# Side-chain replacements in a minibinder against a DUF1795 protein

The target was a DUF1795 domain-containing protein from an unclassified *Mesorhizobium*.

Target sequence: MRIEFYGLHFDLPSDWADRTDNVPEGVPTLALPSGVGAFQFTIARYAGGKHPRVSIVALRSMLAEFCRKQPRAFDDPVTNMGKVFSVGCVSHDLSETLGVWYLSNGSDVVLATYLGLSFDHPEVASELAEVRQSIATMDF

Starting minibinder: MWTIEKDNGTYYVLVFHYENEDDEDVLFPRFKDMESGEFDTAEEALAYIKENGFDDIKTVEELEEKLQ

All structures and binding changes were predicted by a computational model, and none was measured.

## Methionine in place of Leu27

The mutant with methionine in place of binder Leu27 ranked better and became the parent sequence. The starting design had no reliable placement on the target, whereas loop residue Met27 rested against target Gln70 and hydrogen-bonded to it through the backbone. That bond requires no particular side chain, so it hardly explained the gain.

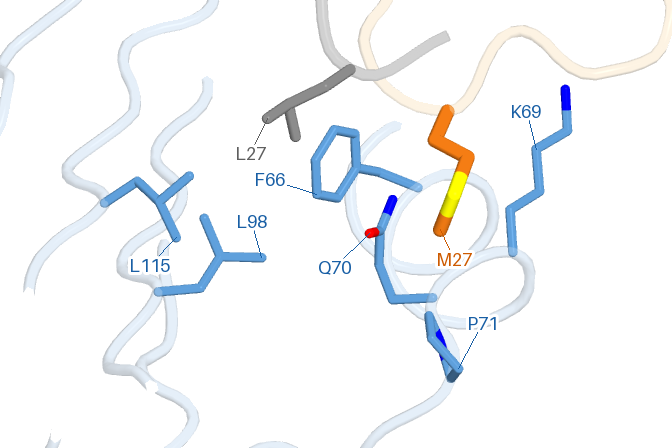
Methionine in place of Leu27 near target Lys69, Gln70 and Pro71, with the old side chain gray, the new orange and target residues blue. Dashes in these pictures mark polar contacts in a single prediction; the text goes by what most predictions agree on, which may be fewer bonds.

## Histidine, methionine and phenylalanine in place of Arg30, Phe31 and Ser36

Histidine in place of Arg30, methionine in place of Phe31 and phenylalanine in place of Ser36 were together predicted to be deleterious. In the parent, Arg30 formed a salt bridge with target Glu25, Phe31 lay against the target's Thr42–Ala44 strand and Tyr102, and Ser36 paired backbones with target Lys50. The mutant could not be placed confidently, and no single replacement could be blamed.

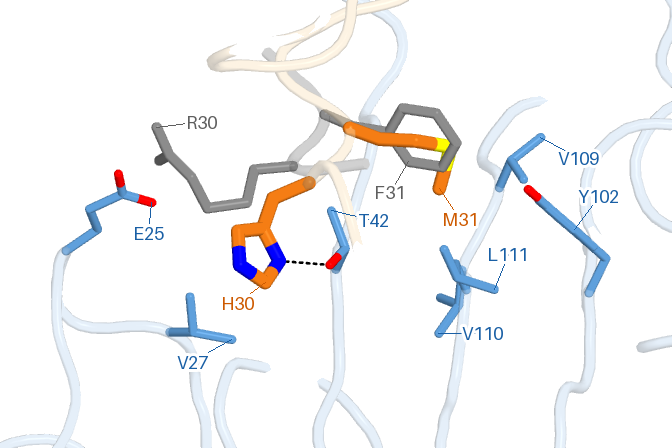
Histidine and methionine in place of Arg30 and Phe31, near target Glu25, Val27, Thr42 and Tyr102.

## Isoleucine in place of Met34

With isoleucine in place of Met34, predicted affinity was lower. Met34, in the binder's third strand, had touched target Ala44, Pro52 and Val54 while its backbone bonded to target Arg45 and Ala47. The mutant's placement was uncertain, perhaps because the shorter, branched side chain fitted this site poorly.

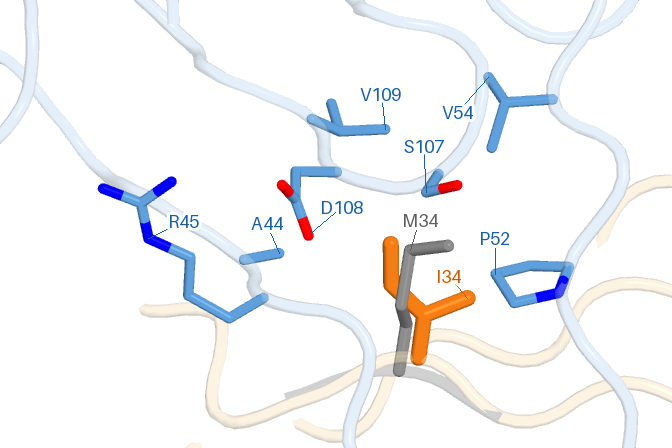
Isoleucine in place of Met34, near target Ala44, Pro52 and Val54.

## Aspartate in place of Leu14

Aspartate in place of Leu14 ranked far worse. The leucine, in the second strand, had leaned on target Val54. A charge against that nonpolar surface was probably costly, and no dependable complex emerged.

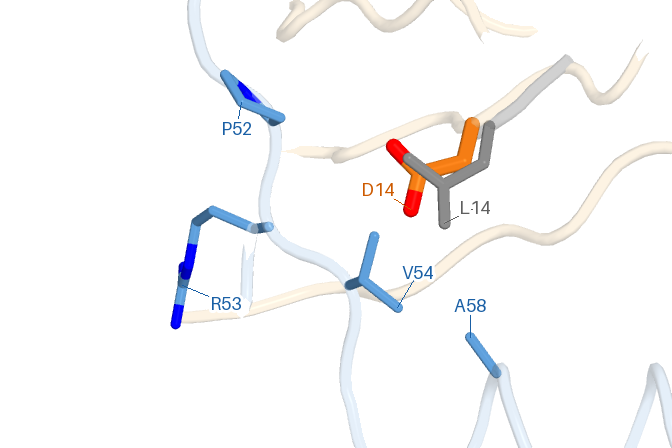
Aspartate in place of Leu14, near target Val54 and Ala58.

## Phenylalanine in place of Met34

Phenylalanine in place of Met34 was predicted to bind far better and was carried forward. It retained the backbone bonds and the contacts with target Ala44 and Val54, and exchanged target Pro52 for Arg45, Tyr46, Asp108 and Val109. The broad ring probably filled this largely hydrophobic site more completely. Binder Ser36 also gained a hydrogen bond to target Tyr46, while binder Phe31 shifted from target Thr42 to Met62.

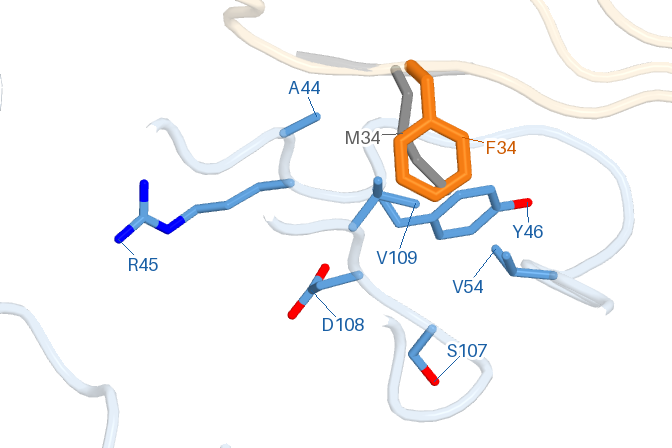
Phenylalanine in place of Met34, near target Ala44, Tyr46, Val54 and Val109.

## Tyrosine, phenylalanine and threonine in place of Trp2, Tyr12 and Ser36

Combining tyrosine in place of Trp2, phenylalanine in place of Tyr12 and threonine in place of Ser36 gave higher predicted affinity, and all three entered the parent sequence. Binder position 2 made no lasting target contact in either form, and either ring at position 12 lay against target Arg53. Thr36 still touched target Tyr46 but lacked serine's hydrogen bond to it, and added a backbone bond with target Lys50. Their individual contributions remained unresolved.

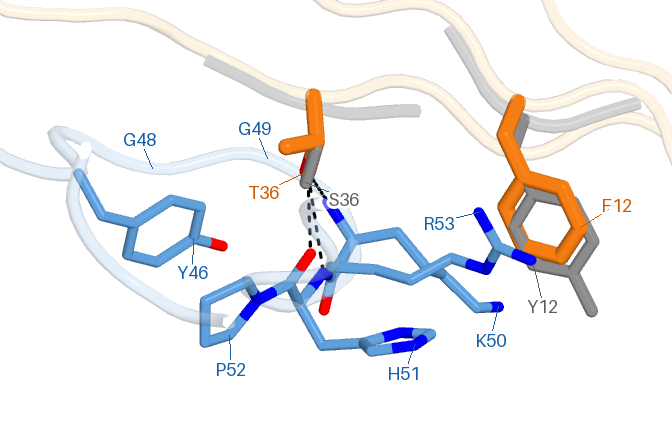
Phenylalanine and threonine in place of Tyr12 and Ser36, near target Tyr46, Lys50 and Arg53.

## Asparagine in place of Phe34

Asparagine in place of Phe34 was predicted to be strongly deleterious. The model no longer settled on a binding arrangement. A small polar amide presumably could not cover target Ala44, Val54 and Val109 as the ring had.

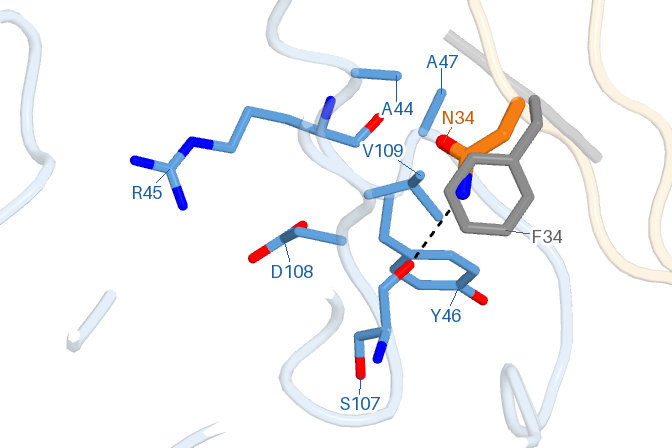
Asparagine in place of Phe34, near target Ala44, Tyr46 and Val109.

## Leucine in place of Met27

Restoring leucine in place of Met27 was predicted to be neutral, and methionine stayed. Leucine kept the backbone bond to target Gln70 but lay against target Lys69 instead of Gln70 and Pro71. Binder Arg30 lost its hydrogen bond to the target Glu25 backbone. Methionine's earlier advantage apparently depended on the surrounding sequence.

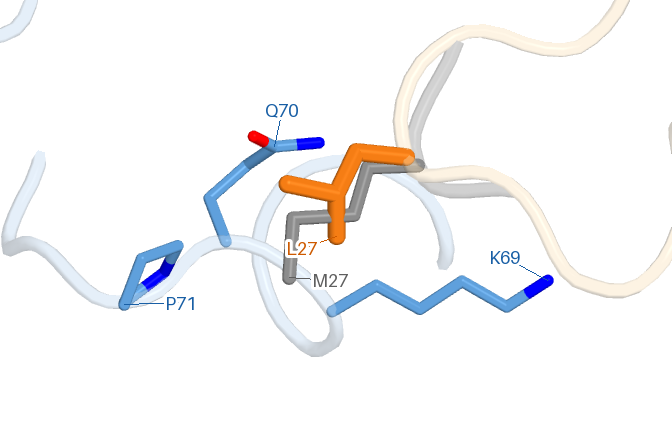
Leucine in place of Met27, near target Lys69, Gln70 and Pro71.

## Phenylalanine in place of Met1

The mutant carrying phenylalanine in place of Met1 ranked far lower. Both side chains met Met62 and Glu65 on a target helix. Elsewhere, binder Leu14 gained contact with target Val54, but binder Thr3, Phe16 and Met27 parted from target Met62, Ala44 and Gln70, respectively. The rigid ring may have shifted the binder.

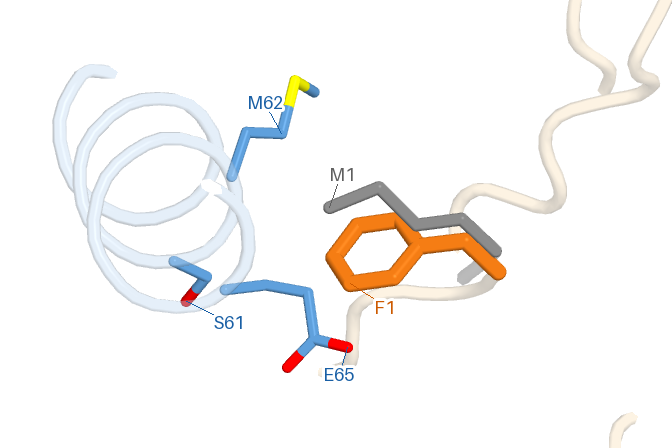
Phenylalanine in place of Met1, near target Met62 and Glu65.

## Glutamine in place of Glu35

Predicted affinity was lower with glutamine in place of Glu35. The third-strand glutamate had rested on target Gly48, which glutamine only grazed, although binder Phe28 gained contact with target Leu115. No salt bridge was lost, and these small shifts offered little explanation.

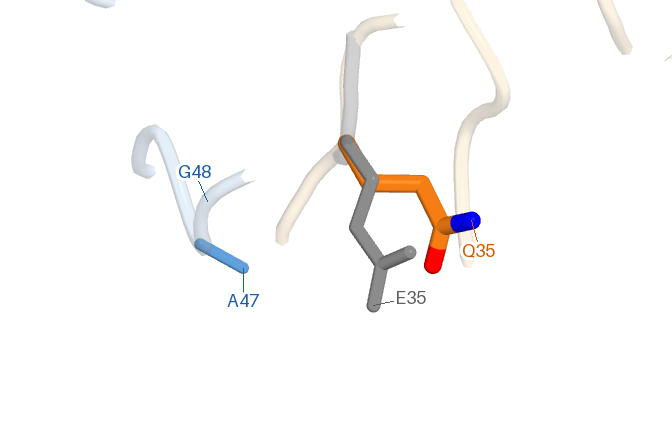
Glutamine in place of Glu35, near target Ala47 and Gly48.

## Methionine in place of Phe16

Methionine in place of Phe16 was predicted to bind much worse. This second-strand position still reached target Ala44 and Met62, but no longer Val109. Backbone bonding from binder Lys32 to target Arg45 and a bond from binder Thr36 to target Lys50 also disappeared, despite new packing elsewhere. The ring probably both filled the hydrophobic patch and steadied the adjoining strand pairing.

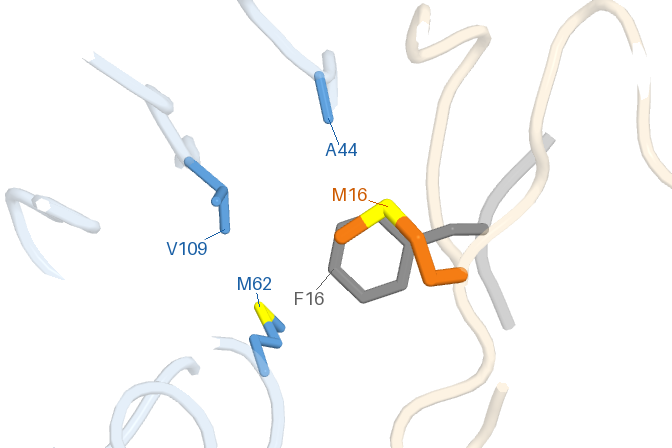
Methionine in place of Phe16, near target Ala44, Met62 and Val109.

## Arginine in place of Phe31

Arginine in place of Phe31 ranked far worse. The loop phenylalanine had nestled against target Ala44, Met62 and Tyr102, nonpolar surroundings that were probably unsuited to a charge. The mutant had no trustworthy position on the target.

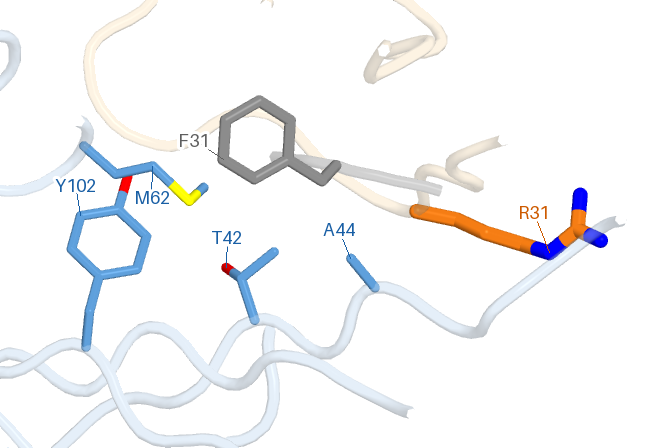
Arginine in place of Phe31, overlaid on the parent's pose near target Ala44, Met62 and Tyr102.

## Aspartate, isoleucine and aspartate in place of Glu5, Leu14 and Glu35

With aspartate in place of Glu5, isoleucine in place of Leu14 and aspartate in place of Glu35, predicted affinity was much lower. First-strand Glu5 had formed a salt bridge with target Arg53 and a hydrogen bond with target Ser55. Leu14 had only brushed the target, and Glu35 had rested on target Gly48. No convincing complex remained. A shorter acid at position 5 may have lacked reach, but that replacement was never tested alone.

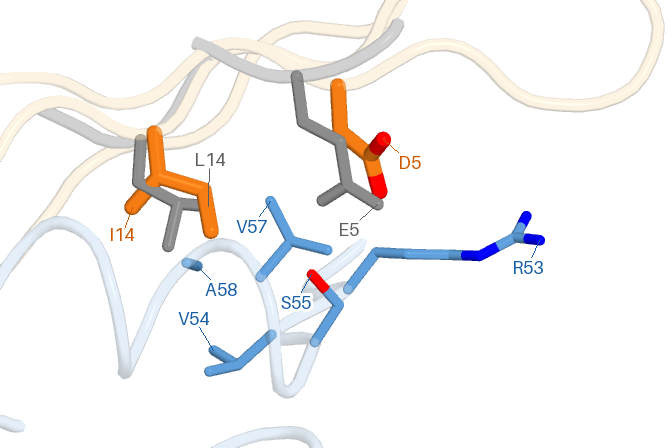
Aspartate and isoleucine in place of Glu5 and Leu14, near target Arg53, Val54 and Ser55.

## Lysine in place of Phe34

Lysine in place of Phe34 ranked far lower. Its placement was unreliable, suggesting that even the nearby target Asp108 could not compensate for putting a charge where the ring had covered hydrophobic residues.

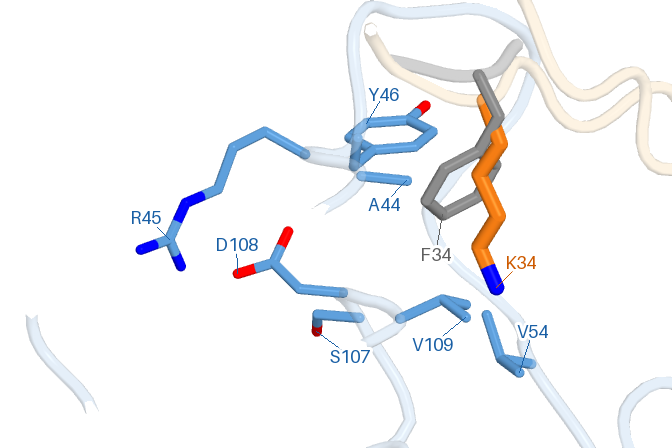
Lysine in place of Phe34, overlaid on the parent's pose near target Val54, Asp108 and Val109.

## Isoleucine in place of Phe34

Isoleucine in place of Phe34 was predicted to bind far worse. As before, isoleucine here left the complex ill-defined. Hydrophobicity alone seemed insufficient without the reach to span target Ala44, Tyr46, Val54 and Val109.

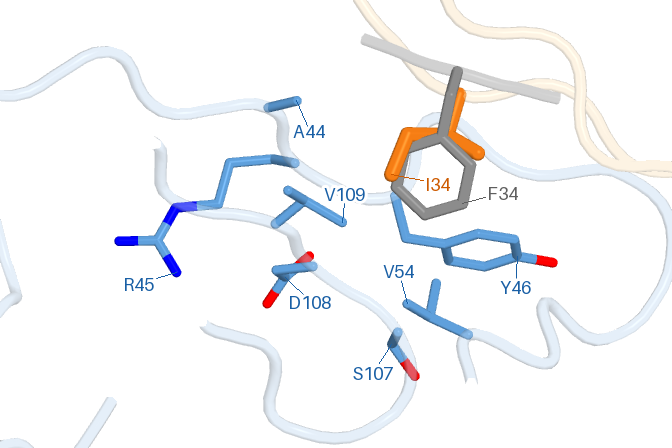
Isoleucine in place of Phe34, near target Ala44, Tyr46, Val54 and Val109.

## Isoleucine in place of Val26

Isoleucine in place of Val26 was predicted to be beneficial and was retained. The loop valine had no persistent target contact, and isoleucine only skimmed target Lys69. However, binder Pro29 gained a backbone hydrogen bond to target Thr42, which binder Phe31 now touched again, while binder Thr36 lost its backbone pairing with target Lys50. The benefit may have come indirectly, from a better-seated loop.

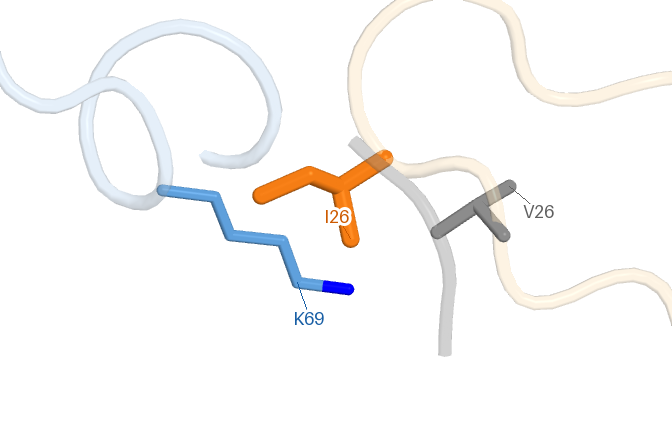
Isoleucine in place of Val26, near target Lys69.

## The resulting design and the target's preferences

The best design carried Tyr2, Phe12, Ile26, Met27, Phe34 and Thr36. It ranked far better than the start, and its interface was predicted with confidence.

Final sequence: MYTIEKDNGTYFVLVFHYENEDDEDIMFPRFKDFETGEFDTAEEALAYIKENGFDDIKTVEELEEKLQ

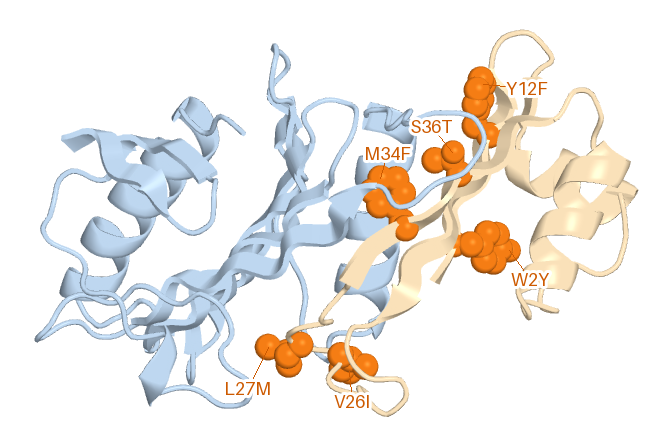
The final complex, with the target pale blue, the binder pale orange and side chains differing from the start as orange spheres.

The predictions favored a binder whose third strand paired with the target backbone at Arg45, Ala47 and Gly48, with aromatic rings covering the neighboring hydrophobic surface. Phenylalanine at binder position 34 had the strongest support, outranking methionine, isoleucine, asparagine and lysine. Binder Phe16 and Phe31 joined it around target Ala44, reaching target Val109 and Tyr102, respectively.

At the margins, the predictions favored methionine over phenylalanine at binder position 1, glutamate over glutamine at 35 and isoleucine over valine at 26, while 27 eventually accepted methionine or leucine. Binder Glu5 and Asp7 formed salt bridges with target Arg53, as binder Arg30 did with target Glu25, although their separate value was untested. The changes to avoid, according to the model, were charges at binder positions 14, 31 and 34, loss of the ring at 16 or 34, and a bulky ring at position 1.